# Editing a minibinder against a DUF2326 domain-containing protein

The target is a DUF2326 domain-containing protein from Gammaproteobacteria.

Target sequence: MSKEELEFEKSQVINKIKKNRDFIVNNSEIYNSIKNFFKDFVSIVLNKNGLITTEVNREGNLDFHAGIIDNSGSYTSESDGHSYKKILCIGYDISILLTYSSSKFIRFLYHDGGLETLDDRKKIEFLNYVRSVPLSYGTQYILTLIDSDLPNGFTFKDEEVIRVLHDDGQDGLLFNMPPW

Starting binder sequence: GKRKRIFMQFNPDIEESEMIINIEKKNKDREKILKALKEIFEEKGYDAEFVSKKSFEGEIVKLYLGIKKRS

Folding the sequences together gives this model.
């Protein structure tokens, strides 16, 4: 692909993103849907109050902020936000997936990991959420986890483990392993 | 060696879509994961092809897997 072709394709993607952000900023039904899904995700998984805010910067692009707020409505300390940064990004991506579920846009979302900073209770809440909520909206969520990130007290169904990636080439042991 | 597990509730009603794949640039298992994702959908009766578009958001590579159910 030539340099000129890459610059053109980049321009087309940027224009599409800008149009979508302008639609969201106009306080549309779509922006409210994303915000509500994110709030619900953070409440269910983290037992905290989540908030998404957006601003249009000087260049006409959206600046987006996703975070956790306290009972006074102020963003929490950076230690909470830093600890949960990855899971909050995951929650935002899921909120987009669910909001656009009625369109022909993206119906699948994949993440690698993201649970390593959560205690087992929060991990279980997340896994229960992604087990049912994306499917109830006609979408599909796909997740990769290493064995050490699996919480105690959670068991996947046989049909939920599609592939095991193993260093020695062995397959399919998750469902036959004893609880640890 | 560590094992990675791919977990999915499969939805057979989806006929055609694109999957957004967000993978860290430094993920050592990236190619293995991409191969596995393509193979999973092919095993489920889809034609699956990575589209030529790639984008970067900091340390994340965004890839797109186009899937279409075989008729």
């Amino acid at each position: 692909m030539s340099k000129e072709e890459l610059e053109f394709e980049k321009s087309q993607v940027i224009n599409k993103i800008k149009k979508n952000r302008d639609f969201i900023v106009n306080n549309s039904e779509i922006y409210n849907s994303i915000k509500n899904f994110f709030k619900d995700f953070v409440s269910i998984v983290l037992n905290k109050n989540g908030l998404i805010t957006t601003e249009v910067n000087r260049e006409g692009n959206l600046d987006f902020h996703a975070g956790i707020i306290d009972n006074s409505g102020s963003y929490t300390s950076e230690s909470d936000g830093h600890s949960y940064k990855k899971i909050l990004c995951i929650g935002y991506d899921i909120s987009i997936l669910l909001t656009y579920s009625s369109s022909k846009f993206i119906r699948f979302l994949y993440h690698d990991g993201g649970l390593e900073t959560l205690d087992d209770r929060k991990k279980i809440e997340f896994l229960n959420y992604v087990r049912s909520v994306p499917l109830s909206y006609g979408t599909q969520y796909i997740l990769t986890l290493i064995d050490s990130d699996l919480p105690n007290g959670f068991t996947f169904k046989d049909e939920e483990v599609i592939r095991v990636l193993h260093d020695d080439g062995q397959d399919g042991l998750l469902f036959n392993m004893p609880p640890w | 060696g560590k094992r990675k597990r791919i977990f999915m509730q499969f939805n057979p009603d989806i006929e055609e879509s694109e999957m957004i794949i967000n993978i860290e640039k430094k993920n050592k298992d990236r190619e293995k994961i991409l191969k596995a994702l393509k193979e999973i959908f092919e095993e489920k009766g889809y034609d699956a092809e990575f589209v030529s578009k790639k984008s970067f958001e900091g340390e994340i590579v965004k890839l797109y897997l186009g899937i279409k159910k075989r008729s």

Every structure and outcome described here was predicted by computer, and none was measured.

Round 1. R3E and E24D together gave a far better predicted binder, which became the working design. Binder loop residue Arg3 had formed a salt bridge with target Asp147. Glu3 kept the backbone hydrogen bond to that residue and added packing on target Val164, but brought like charges close together. On the binder's second strand, Asp24 lost the salt bridge that Glu24 had made with target Lys86. These contacts do not explain the gain, and neither edit can be credited alone.

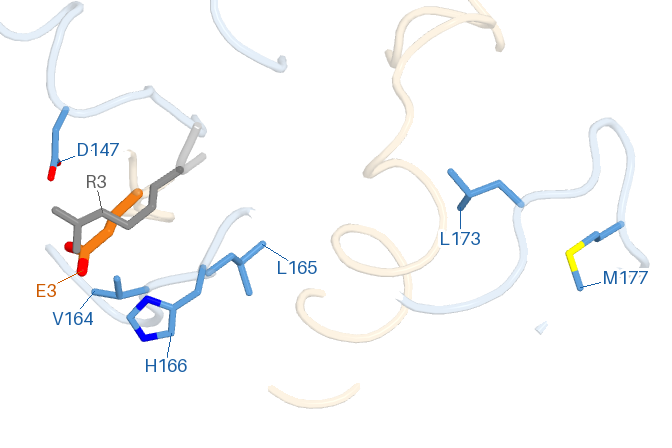
R3E near target Asp147, Val164 and His166, with the old side chain gray, the new one orange and target residues blue. Each close-up shows one of several predicted models, with close polar atoms joined by dashes; the text goes by what most predictions agree on, which may be fewer bonds.

Round 2. With E39T, the design became a far poorer predicted binder. Both side chains at this position in the binder's first helix only grazed target Arg163. The binder shifted, however, and its Glu3 lost contacts with target Asp147 and His166. Glutamate may suit the helix or the nearby positive charge better than threonine does.

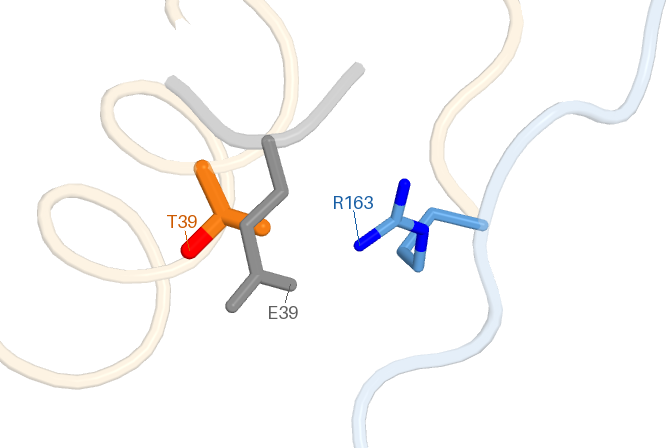
E39T beside target Arg163.

Round 3. R5Q with L37M made a poorer predicted binder. On the binder's first strand, Gln5 kept the backbone bond to target Leu145 but replaced arginine's salt bridge to target Asp147 with a hydrogen bond. In the binder helix, Met37 still packed on target Tyr110 and also reached Ile142. Losing arginine's particular grip may have mattered, though the two edits were not separated.

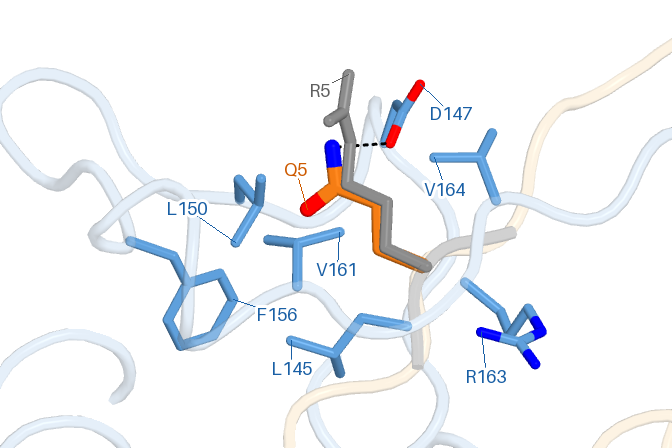
R5Q among target Leu145, Asp147 and Val161.

Round 4. E16V yielded a poorer predicted binder. On the binder's second strand, Glu16 had only brushed target Phe105, and Val16 brushed both Phe105 and Lys104. Such faint contacts leave the decline unexplained.

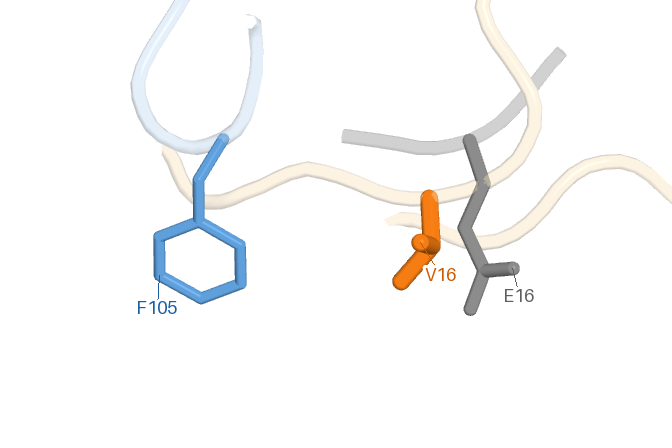
E16V beside target Phe105.

Round 5. A far poorer predicted binder came from R5V and E49V. Binder Val5 kept the backbone bond to target Leu145 and packed on target Phe156 and Val161, but could form no salt bridge with Asp147. Position 49, on the binder's third strand, had no lasting target contact either way. Nonpolar packing may have been a poor substitute for arginine, although E49V could also have contributed.

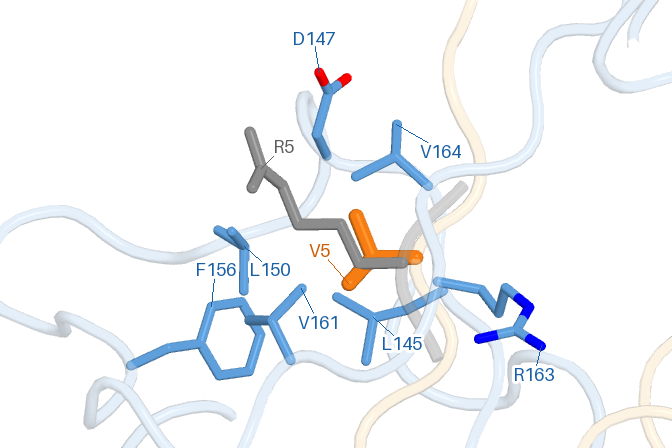
R5V among target Leu145, Asp147, Phe156 and Val161.

Round 6. K4R produced a poorer predicted binder. Lys4, on the binder's first strand, had packed on target Ile146 and made a backbone hydrogen bond with target Leu165. Arg4 only skimmed those residues, and the binder shifted. Since the charge was unchanged, the bulkier end of arginine may have disturbed the strand pairing.

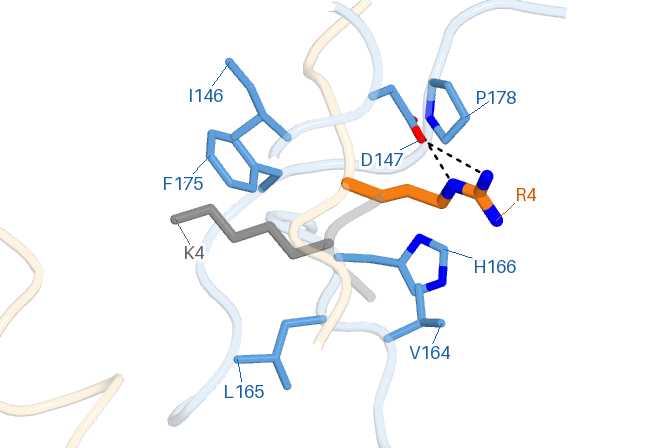
R4 replacing Lys4 in the K4R edit, near target Ile146, Val164 and Leu165.

Round 7. E3P gave an equally good predicted binder and was not adopted. Binder Pro3 gave up the backbone bond to target Asp147 and the packing on Val164 and His166, but also removed the like-charge pairing with Asp147. These effects may have cancelled, and glutamate appeared dispensable here.

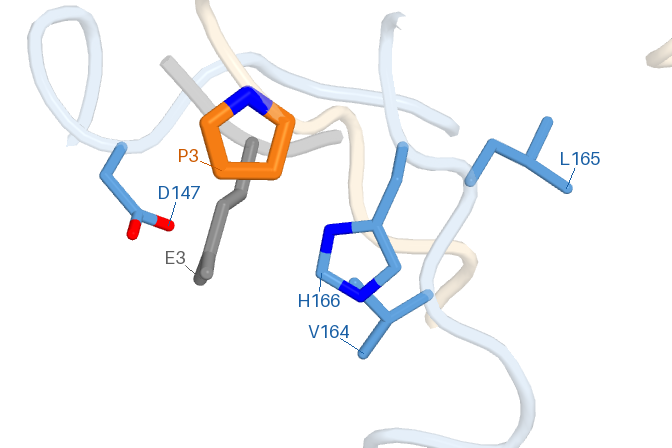
E3P near target Asp147, Val164 and His166.

Round 8. Combining E39D and K54F led to a poorer predicted binder. Binder Asp39 lost glutamate's faint contact with target Arg163, while binder loop position 54 had no stable target contact before or after. The binder shifted, as it had with Thr39. Both threonine and aspartate favor helices less than glutamate, a possible shared cause, but K54F clouded the comparison.

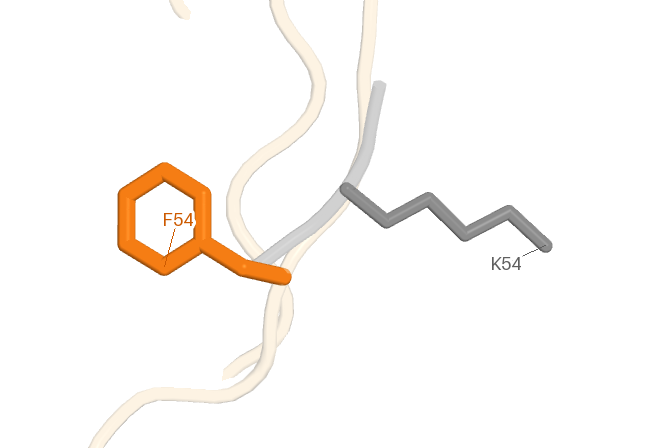
K54F, with the old binder laid onto the new pose and no target residue close enough to draw.

Round 9. K25I left the design a far poorer predicted binder. Neither lysine nor isoleucine in this binder loop touched the target consistently, so the contacts offer no explanation. The branched side chain may have suited the loop's shape poorly.

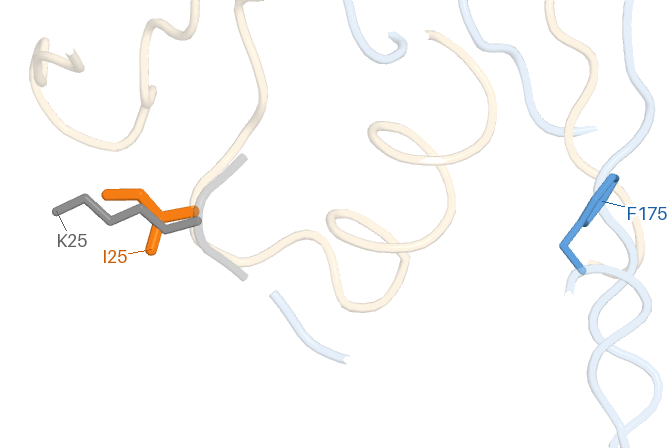
K25I with target Phe175.

Round 10. The R5W variant was a poorer predicted binder. Binder Trp5 retained the backbone bond to target Leu145 and packed on target Asp147, Leu150 and Val164, but the salt bridge disappeared. A large aromatic surface apparently could not replace arginine's combination of shape and charge.

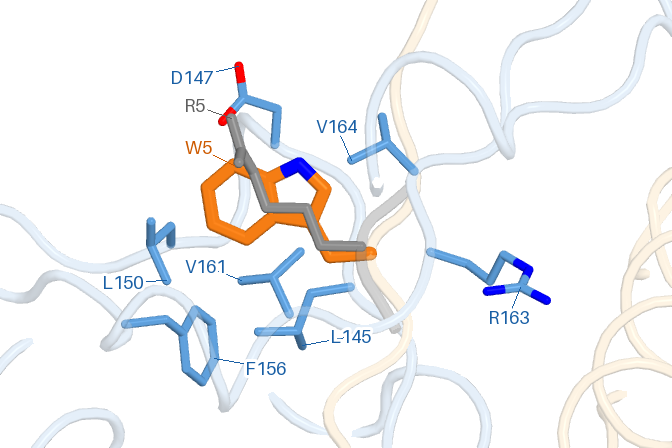
R5W among target Leu145, Asp147, Leu150 and Val164.

Round 11. I40K resulted in a far poorer predicted binder. Ile40, in the binder's first helix, had packed on target Ile162 and Arg163. With lysine, the binder could not be placed reliably on the target. A positive charge probably fitted badly against a nonpolar side chain and an arginine.

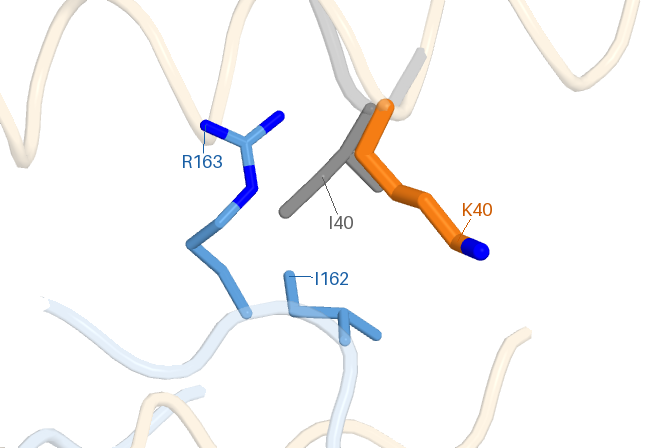
I40K beside target Ile162 and Arg163.

Round 12. Q9P made a better predicted binder and was carried forward. On the binder's first strand, Gln9 had packed on and hydrogen-bonded to target Glu160. Pro9 instead packed on target Arg131 and Leu135, keeping the backbone bond to Gln140. Binder Phe7 also reached target Arg131, though binder Ile20 lost contacts with target Ile106 and Phe108. The compact, nonpolar ring may have fitted better against this edge of the site.

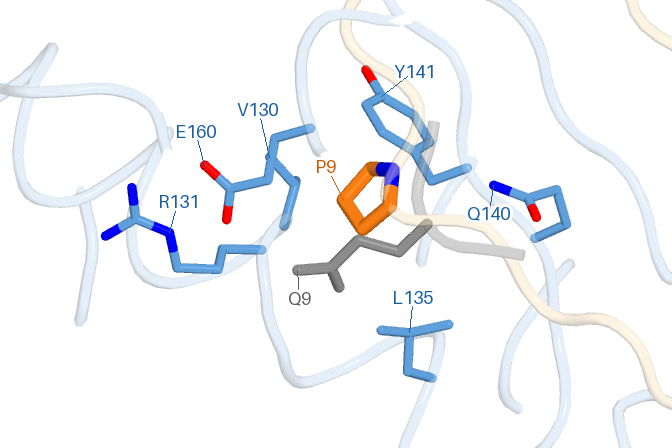
Q9P among target Arg131, Leu135, Gln140 and Glu160.

Round 13. S17G gave a better predicted binder and joined the working design. Ser17, on the binder's second strand, had hydrogen-bonded to the backbone of target Phe105 and packed on Phe108, whereas Gly17 made only glancing contacts. Next door, binder Glu18 gained a backbone bond with target Phe105, although binder Pro9 and Asn11 lost some contacts. Removing the side chain may have let the strand settle against the target backbone.

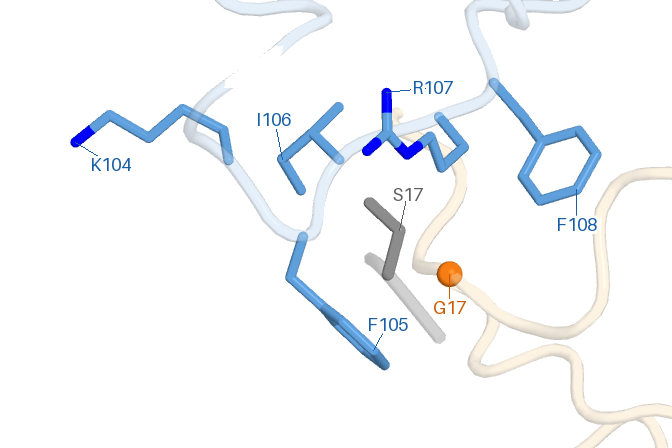
S17G alongside target Phe105, Arg107 and Phe108.

Round 14. R70K was neither a better nor a poorer predicted binder, and the working design kept arginine. Neither side chain near the binder's C-terminus held a target contact, consistent with a neutral swap. New contacts elsewhere, including binder Lys54 on target Trp180, brought no evident benefit.

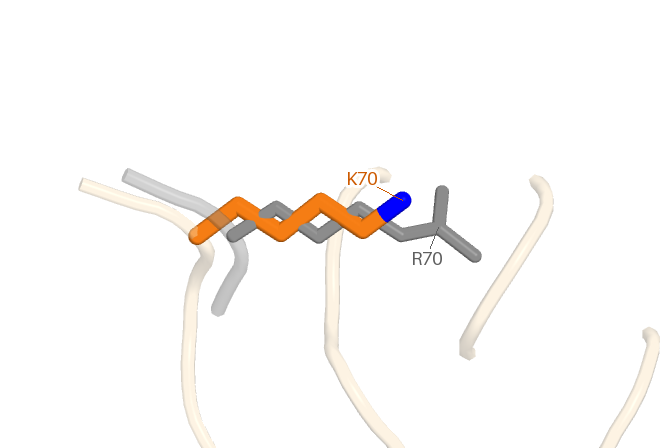
R70K, with no target residue close enough to draw.

Round 15. R5K gave a poorer predicted binder. Binder Lys5 preserved both the backbone bond to target Leu145 and the salt bridge with Asp147, but packed on target Val161 in place of Asp147, Phe156 and Ile162. Neighboring binder residues Glu3, Lys4 and Ile6 traded or lost contacts. Charge alone therefore seemed insufficient, and arginine's reach and flat tip probably mattered too.

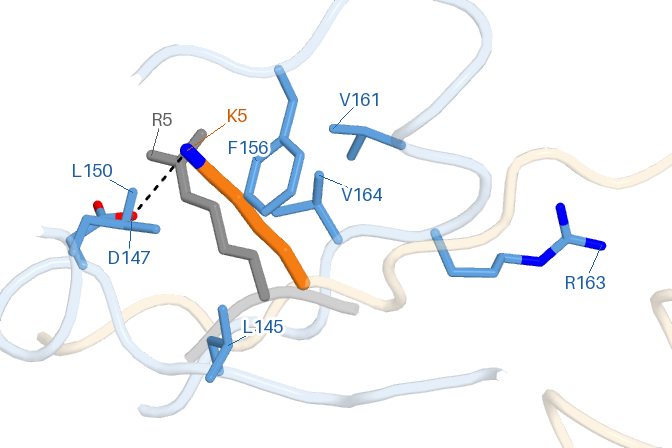
R5K among target Leu145, Asp147, Phe156 and Val161.

Round 16. Together, K4W and G17F made a far poorer predicted binder. Binder Lys4 had packed on target Thr144, Ile146 and Leu165, while binder Gly17 lay lightly against target Phe105, Arg107 and Phe108. No reliable binding arrangement was predicted for the variant. Either large ring could have obstructed strand pairing, and their effects could not be separated.

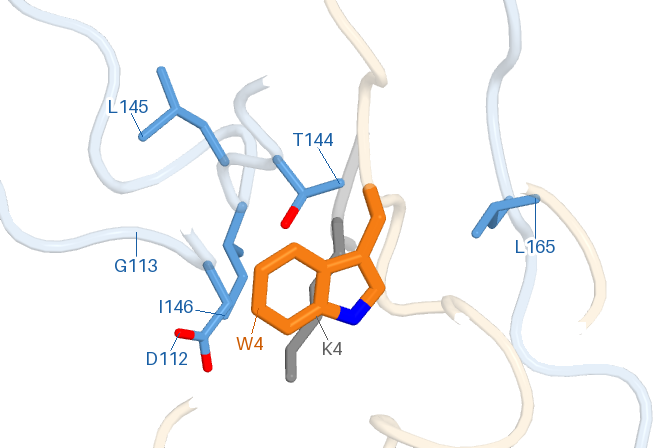
K4W near target Thr144, Ile146 and Leu165.

The best design overall came from round 13 and carried R3E, Q9P, S17G and E24D. It was a far better predicted binder than the starting design, with a confidently modelled interface.

Final binder sequence: GKEKRIFMPFNPDIEEGEMIINIDKKNKDREKILKALKEIFEEKGYDAEFVSKKSFEGEIVKLYLGIKKRS

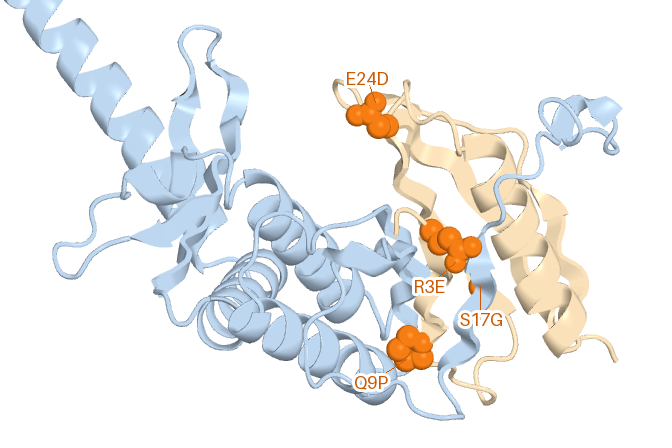
The whole final complex, with the target pale blue, the binder pale orange and side chains that differ from the start as orange spheres.

For this target, the predictions favor a binder that pairs backbone to backbone along two strands. Binder residues 3 to 8 bonded to target Leu143, Leu145, Asp147, Val161, Arg163 and Leu165, while binder residues 18, 20 and 22 paired with the target stretch from Phe105 to Tyr110. Nonpolar side chains filled in around them: binder Phe7 on target Leu127, Leu145 and Phe156, and binder Met8, Met19, Ile21, Ile23, Ile33, Leu37, Phe41 and Ile67 across target Phe108, Tyr110 and Ile142. Most of these were never varied, so their importance is inferred from contacts.

Among the edited binder positions, the predictions favor lysine at 4, arginine at 5 to meet target Asp147, proline at 9 against target Arg131 and Leu135, and glycine at 17. Near target Arg163, they favor keeping binder Glu39 and nonpolar Ile40, with Glu43 supplying a salt bridge. Glu3 and Asp24 helped as a pair, though proline served equally at 3. The predictions argue against added bulk at 4, any of the tested replacements for Arg5, and a positive charge at 40. They also discourage swapping Glu16 or Lys25 for branched nonpolar residues, even though both made little or no contact with the target.